The target was an ATP-grasp domain-containing protein from Hymenobacter, possibly just one domain of it. The site was a largely hydrophobic helical surface bordered by loops and a short stretch of strand, and the binder was a nanobody. All structures and outcomes here were computed, and none was checked by experiment.

Target sequence: MPDELLFVRQYVPLTADSERRFFVVAGTAYGAEKTSLPTALQPVLDALKPRLFYSLDVALTQAGVPVVVEVGDGQVSDLKEWTLVDFGASVLRSLAAVT

Starting nanobody: EVQLVESGGGVVQPGGSLRLSCAASGSTFSTNILAWYRQAPGKQRELVALILPGDNSDSADSVKGRFTISRVNAKDTVYLQMNSLRPEDTALYYCYMLEIDYRGPRPYWGQGTLVTVSS

Computed backbone of the complex, before any changes:
Amino acid sequence: MPDELLFVRQYVPLTADSERRFFVVAGTAYGAEKTSLPTALQPVLDALKPRLFYSLDVALTQAGVPVVVEVGDGQVSDLKEWTLVDFGASVLRSLAAVT
Amino acid sequence: EVQLVESGGGVVQPGGSLRLSCAASGSTFSTNILAWYRQAPGKQRELVALILPGDNSDSADSVKGRFTISRVNAKDTVYLQMNSLRPEDTALYYCYMLEIDYRGPRPYWGQGTLVTVSS
């Protein structure tokens, strides 16, 4: 983990239980229960565009501003708030379509 | 080279049972996600069941209680037990395997096995 992520968490108070995991497939972000990635985070997707598959953990500041708290390698063994069926119906299906 | 070979499809009467098998080769099976999808004529391919490494599994609401996914890592094989079959279960059933490692995701599809439920 880069040290910058640690310092961001220390200086920006987050809203408890607001963290959500998004999976990004070929530039398209998927949230559990069809939740959309906040549009303010589009620059993060643009910066990571060469990566075919990854995860973003997004939380809200206490002012309601979305921030990325982690960029993951898409470890699917920890789906966080996702159900298996929702993940299979959206993320896995999308991965199959881009190969 | 990774290959997925489905078997076990056929014609069965309503209320009957079938067991689908999908044998994988060319992959480290135990660390992969396995799933079954199906596609009826004129419909979109839909998830039927999914199983993670470590055997956490679930089935789609439309088949929950009737279809169960399982895997036997020693045989590199994933199964779909289909009970209480209905005419609306008629479809091509596809095995799906997802490998993820440091080079990214690599999904694979089988060719499909046909299940026909009719009297």

Numbering runs sequentially along each chain, not by an antibody scheme, and substitutions always refer to the nanobody. The target's helical surface offered Leu84, Val85, Phe87, Gly88, Leu92, Leu95 and Ala96, with Phe53, Val76, Leu79 and Thr99 around it. The nanobody met this site with all three binding loops (CDR1 to CDR3) and part of its framework.

The first mutant combined Ile33→Leu, Asp58→His and Ile100→Leu, and its predicted binding was weaker than the start's. Ile33 in CDR1 had touched target Val76, Phe87 and Leu92, Asp58 in CDR2 lay against target Leu84 and Val85, and Ile100 in CDR3 met target Phe53. The mutant could not be placed reliably, so its new contacts were unknown.

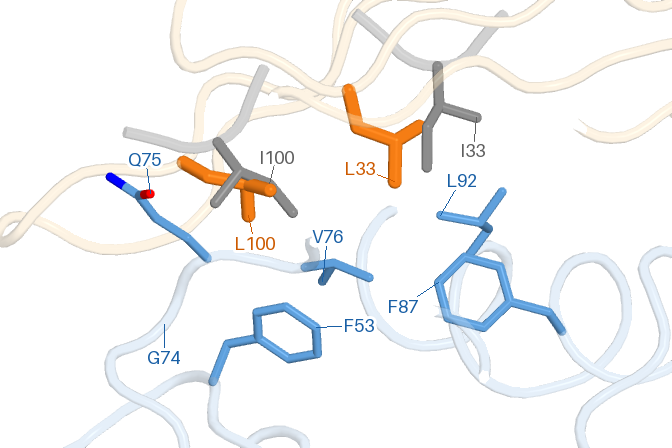
Ile100→Leu and Ile33→Leu near target Phe53, Val76, Phe87 and Leu92, with old side chains gray, new ones orange and target residues blue. Throughout, dashed lines are the polar contacts of just the one model drawn; only those that persist from model to model count as bonds in the text.

Ile33→Met with Tyr96→Trp was expected to be a weaker binder. Tyr96 in CDR3 had rested against target Leu92 and Ala96 and hydrogen-bonded to the Leu92 backbone. Tryptophan is bulkier and lacks that hydroxyl, but no dependable pose emerged to show which substitution mattered.

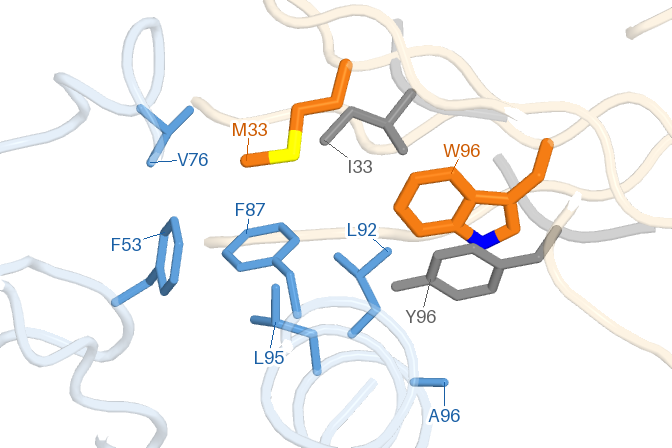
Ile33→Met and Tyr96→Trp near target Val76, Phe87, Leu92 and Ala96.

For Leu52→Ile, Tyr96→Val and Pro105→Glu, the predicted effect was negative. The nanobody's Leu52 in CDR2 had contacted target Leu79 and Leu84, and Pro105 in CDR3 sat among target Leu52, Phe53 and Leu95. A charge in such oily surroundings may have been costly, although the mutant's position was uncertain.

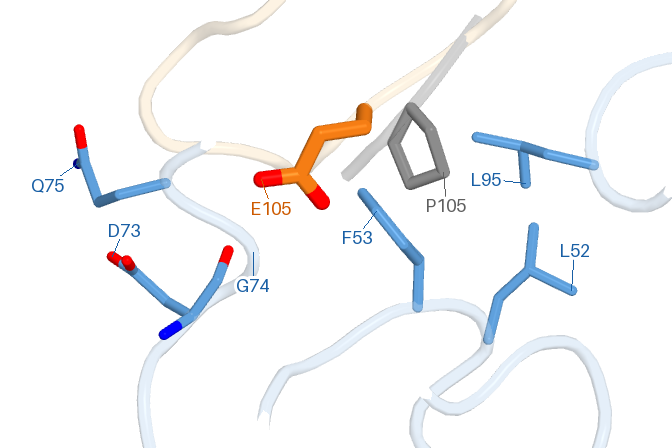
Pro105→Glu near target Leu52, Phe53 and Leu95.

Leu50→Ser with Ser57→Ile, both in CDR2, gave weaker predicted binding. Leu50 had bridged target Leu84 and Leu92, whereas Ser57 only grazed Leu84. No trustworthy pose was found, but a small polar serine would plausibly leave those leucines poorly covered.

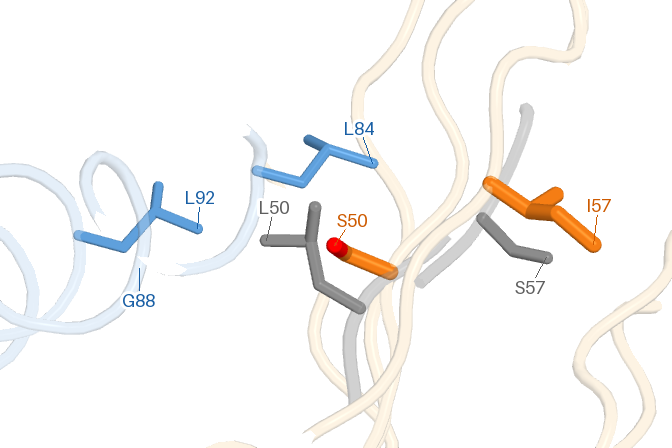
Leu50→Ser and Ser57→Ile near target Leu84, Gly88 and Leu92.

Pairing Leu52→His with Ser59→Asp also had a negative predicted effect. Histidine brought polarity where leucine had met target Leu79 and Leu84, and aspartate put a charge where serine had brushed target Val85. Either might have been unwelcome, though the binding mode again remained unresolved.

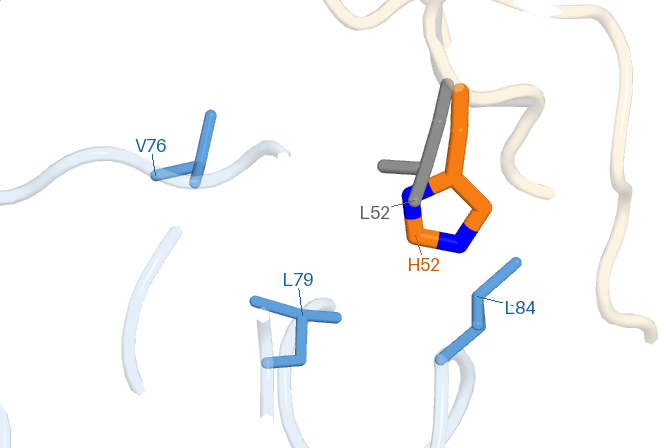
Leu52→His, overlaid on the earlier design's pose, near target Val76, Leu79 and Leu84.

With Arg103→Ser and Pro107→Thr, both in CDR3, predicted binding was much stronger. Position 103 made no lasting target contact before or after. Pro107 had leaned on target Ala96 and Thr99, while the threonine nestled against Leu95 and Ala96 and hydrogen-bonded to Thr99. Its methyl and hydroxyl groups plausibly suited this partly polar edge, although the serine could have contributed indirectly. The nanobody's Tyr96 lost touch with target Ala96. Both substitutions were carried forward in the best design so far.

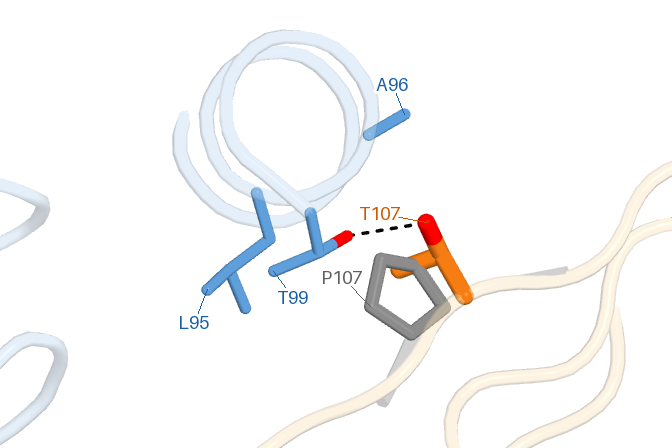
Pro107→Thr near target Leu95, Ala96 and Thr99.

Leu52→Trp with Glu99→Gln was expected to be a weaker binder than that design. The tryptophan kept leucine's contacts with target Leu79 and Leu84 and reached Phe87, while the nanobody's position 99 stayed uninvolved. Ile100 picked up target Gln75, but both it and Ile33 lost target Val76, suggesting that the large ring disturbed nearby packing.

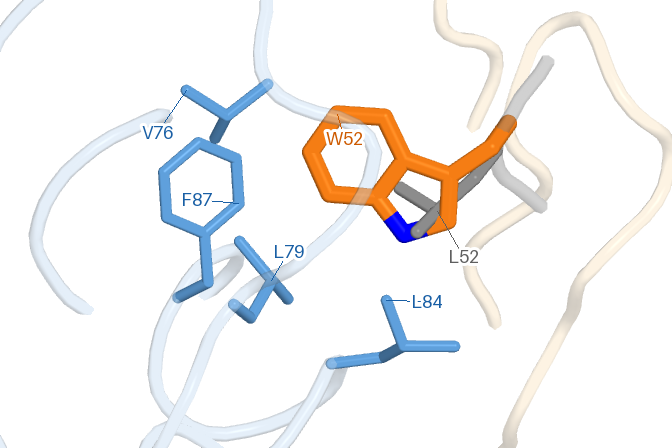
Leu52→Trp near target Val76, Leu79, Leu84 and Phe87.

When Leu52→Trp came with Tyr96→Phe, predicted binding was again weaker. The tryptophan left target Leu84 for Val76 and Ser77, keeping Leu79 and hydrogen-bonding to the Val76 backbone. Phe96 still touched target Leu92 but could not make tyrosine's hydrogen bond. Contacts elsewhere were reshuffled, with Ile33 losing target Val76 and Leu92.

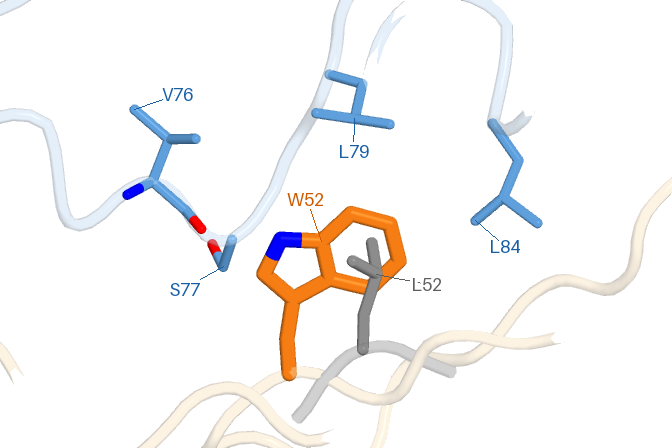
Leu52→Trp near target Val76, Ser77, Leu79 and Leu84.

The predicted effect of Leu52→Trp with Asp101→Gly was negative too. Position 101 in CDR3 had no stable target contact either way. The tryptophan again traded target Leu84 for Val76 and Ser77, while Ile33, Asn56 and Ile100 each lost contact with part of the site. Its recurrence in these mutants suggested a poor fit, though it was never tested alone.

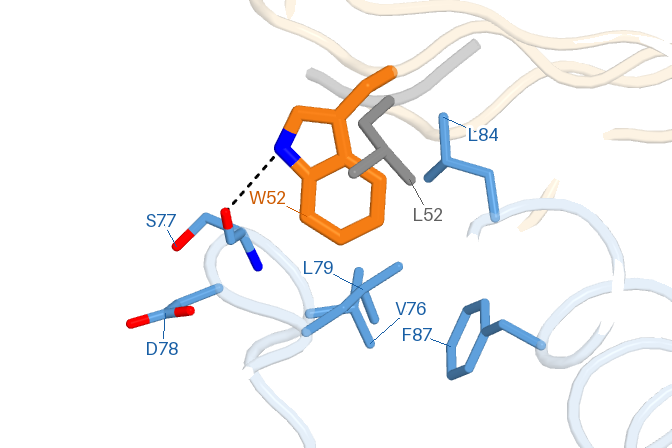
Leu52→Trp near target Val76, Ser77, Leu79, Leu84 and Phe87.

Leu52→Trp, Asp101→Gly and Thr107→Pro together gave much weaker predicted binding than the best design so far, and no reliable pose. Only the proline distinguished this mutant from the previous one, so the steeper drop pointed to the value of Thr107, perhaps through its hydrogen bond to target Thr99.

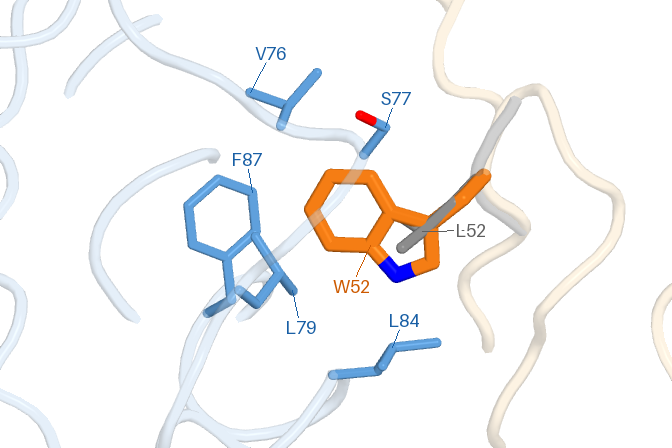
Leu52→Trp, overlaid on the earlier design's pose, near target Val76, Leu79, Leu84 and Phe87.

Ser57→Trp with Thr107→Leu was expected to be a far weaker binder. Like serine, the tryptophan only skimmed target Leu84. Leu107 touched target Leu95, Ala96 and Thr99 but could not hydrogen-bond through its side chain, hinting that hydrophobic contact alone was not enough there.

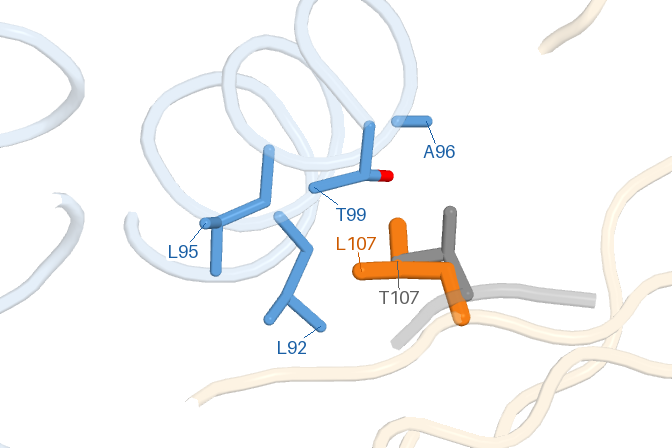
Thr107→Leu near target Leu95, Ala96 and Thr99.

For Tyr96→Arg with Ile100→Phe, the predicted effect was strongly negative. Arginine preserved both the packing and the backbone hydrogen bond with target Leu92, but placed a charge on a hydrophobic surface. Phe100 kept target Phe53 and lost Val76. The framework seemed to suffer as well, since Tyr37 lost its hydrogen bond to the backbone of target Gly88 and Leu47 left target Val85.

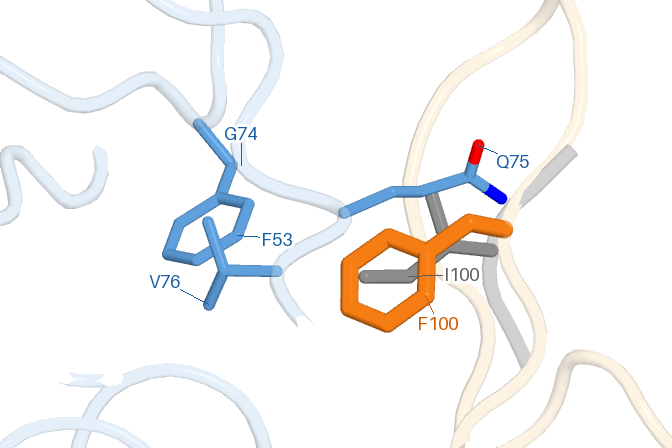
Ile100→Phe near target Phe53, Gln75 and Val76.

Thr28→Asn, Tyr96→Phe and Leu98→Ala together gave stronger predicted binding. Position 28 in CDR1 had no persistent target contact before or after. Phe96 gave up the hydrogen bond but lay against both target Leu92 and Ala96, and shortening Leu98 in CDR3 removed its contact with target Leu95. Leu47 gained target Ala89 and Leu50 gained target Leu92, while Ile100 lost target Val76. Trimming may have let the nanobody settle against the helix, but no single substitution could be credited, and Phe96 had already appeared in a less favorable mutant. All three were kept in the new best design so far.

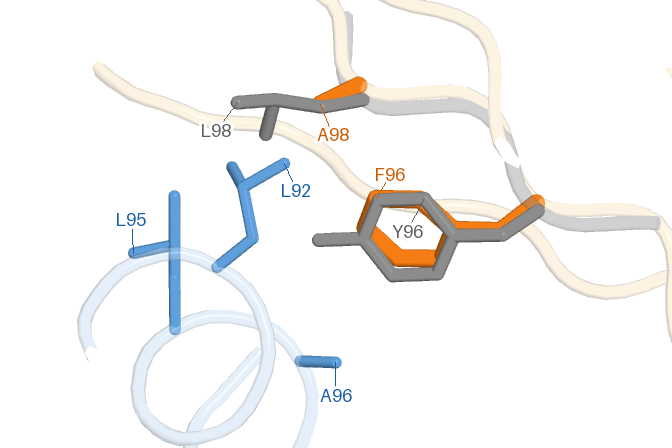
Tyr96→Phe and Leu98→Ala near target Leu92, Leu95 and Ala96.

Ser59→Trp, Pro105→Trp and Thr107→Val made for much weaker predicted binding. Trp59 remained marginal at target Val85. Trp105 kept proline's contacts, added target Val25 and Val98, and hydrogen-bonded to the target Leu95 backbone. Val107, nearly threonine's shape but without its hydroxyl, touched target Thr99 without bonding to it. That loss, or the loss of proline's rigidity, may have outweighed the broader contact.

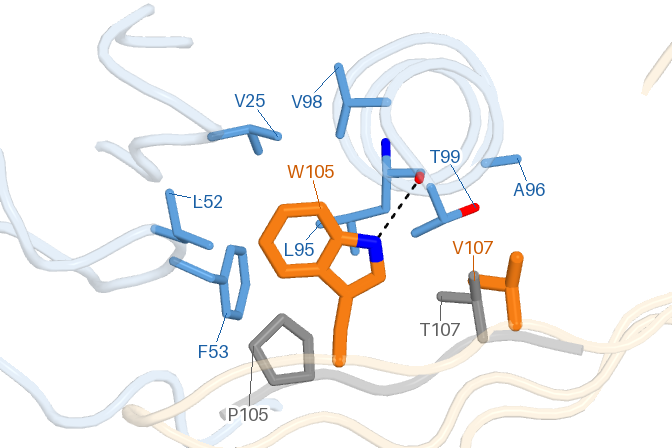
Pro105→Trp and Thr107→Val near target Val25, Phe53, Leu95, Val98 and Thr99.

The mutant carrying Ile33→Met, Leu50→Phe and Asn56→Phe was expected to be a much weaker binder. Met33 exchanged target Leu92 for Phe53, Phe87 and Leu95, Phe50 added target Phe87 and Gly88, and Phe56 in CDR2 stayed on target Leu84. The nanobody shifted, however, breaking Tyr37's bond to target Gly88 and pulling Leu47 off target Val85 and Ala89. The extra bulk probably pried the framework away.

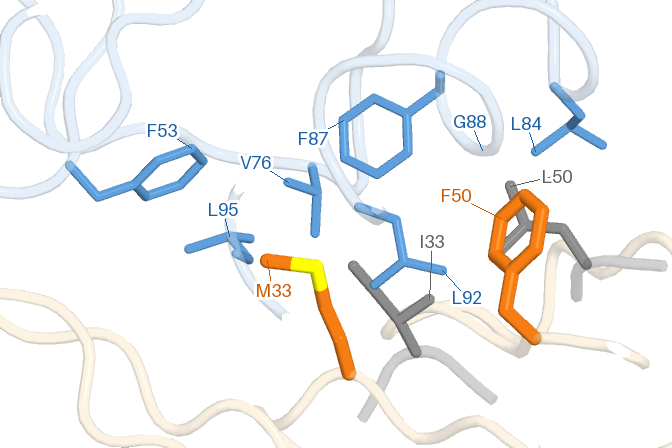
Ile33→Met and Leu50→Phe near target Phe53, Val76, Leu84, Phe87 and Leu92.

Asp58→Asn with Ile100→Arg had a large negative predicted effect. Asn58 kept target Leu84 but lost Val85. Arg100 abandoned target Phe53 for Gln75 and a salt bridge with Asp73. The nanobody moved, and Tyr37's hydrogen bond and Leu47's contact with target Val85 again disappeared. The salt bridge apparently did not compensate.

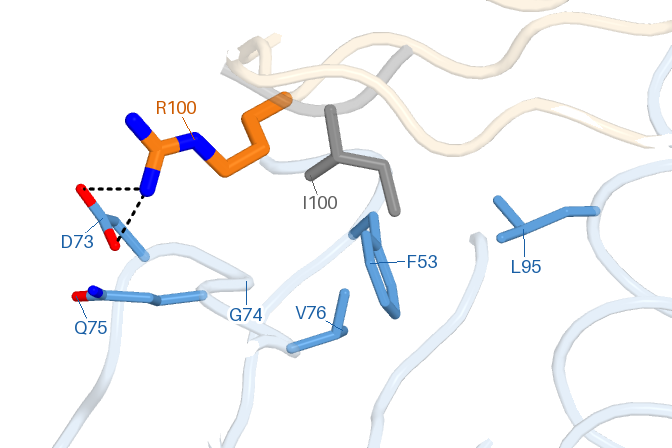
Ile100→Arg near target Phe53, Asp73 and Gln75.

Predicted binding was far weaker with Phe96→Trp, Ile100→Thr and Pro105→Leu. These replaced the ring on target Leu92 and Ala96, along with both residues covering target Phe53. With no credible pose, their effects could not be separated.

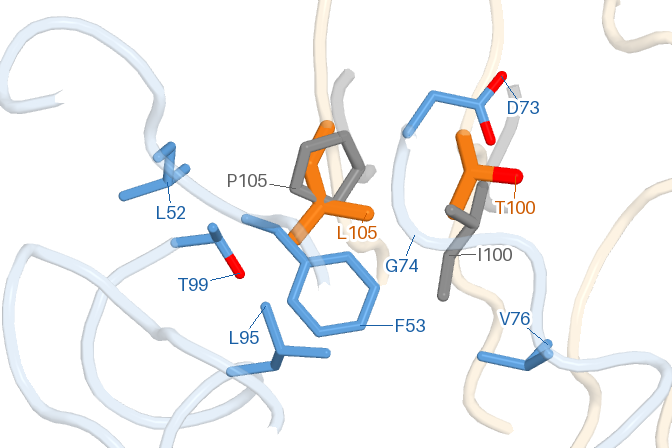
Pro105→Leu and Ile100→Thr near target Leu52, Phe53, Leu95 and Thr99.

The predicted effect of Phe96→Thr with Ile100→Trp was sharply negative. Thr96 lost target Leu92 and only brushed Ala96, while Trp100 spread from target Phe53 to Val76 and Leu95. Despite gains elsewhere, Ile33 and Leu50 also left target Leu92, so uncovering that leucine was a likely cost.

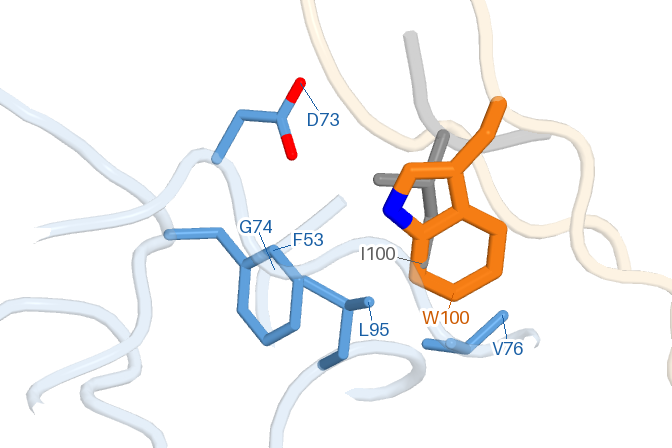
Ile100→Trp near target Phe53, Val76 and Leu95.

Ile33→Phe with Ile100→Ser was expected to be a far weaker binder. Phe33 retained target Val76 and Leu92 and added Phe87, but Ser100 lost target Phe53 and scarcely reached Val76. Leu47 also slipped off target Ala89. Serine was probably too small and polar to replace isoleucine, though the larger ring may have shared the blame.

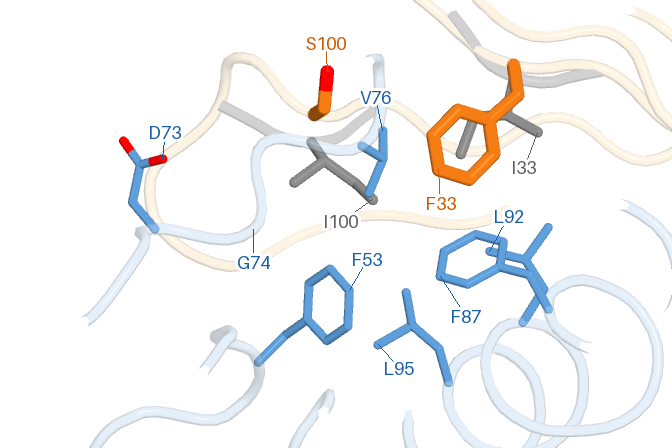
Ile33→Phe and Ile100→Ser near target Phe53, Val76, Phe87 and Leu92.

The best design overall carried Thr28→Asn, Tyr96→Phe, Leu98→Ala, Arg103→Ser and Pro107→Thr. Its predicted binding was much stronger than the start's, though its modelled interface was only moderately confident.

Final nanobody: EVQLVESGGGVVQPGGSLRLSCAASGSNFSTNILAWYRQAPGKQRELVALILPGDNSDSADSVKGRFTISRVNAKDTVYLQMNSLRPEDTALYYCFMAEIDYSGPRTYWGQGTLVTVSS

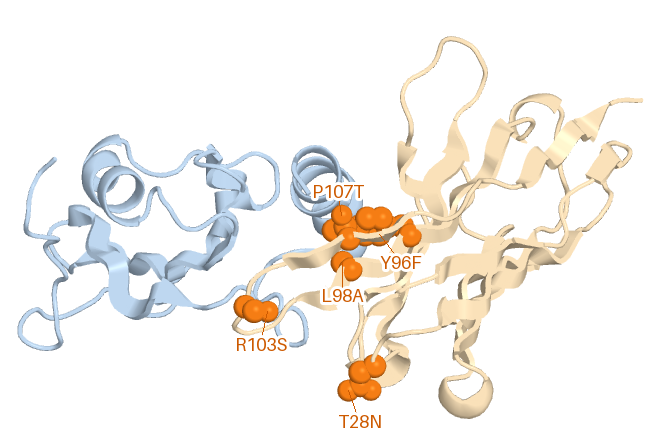
The whole final complex, with the target pale blue, the nanobody pale orange and side chains that differ from the start as orange spheres.

For this target, the predictions favored a close-fitting hydrophobic surface with a few well-placed polar groups. Ile33, Leu50 and Phe96 covered target Leu92, the nanobody's Leu52 met target Leu79 and Leu84, and Ile100 and Pro105 covered target Phe53. In the framework, Leu47 and Trp109 lay along the helical surface while Tyr37 bonded to the backbone of target Gly88. The best-supported preference was threonine at position 107, whose hydroxyl could bond to target Thr99. More tentatively, since substitutions came in groups, the predictions favored moderate aliphatic side chains at nanobody positions 33, 50, 52 and 100, proline at 105, and phenylalanine at 96 alongside a small residue at 98. They argued against putting charges or small polar groups in place of these hydrophobic contacts, and against bulky side chains that added contacts while unseating their neighbors.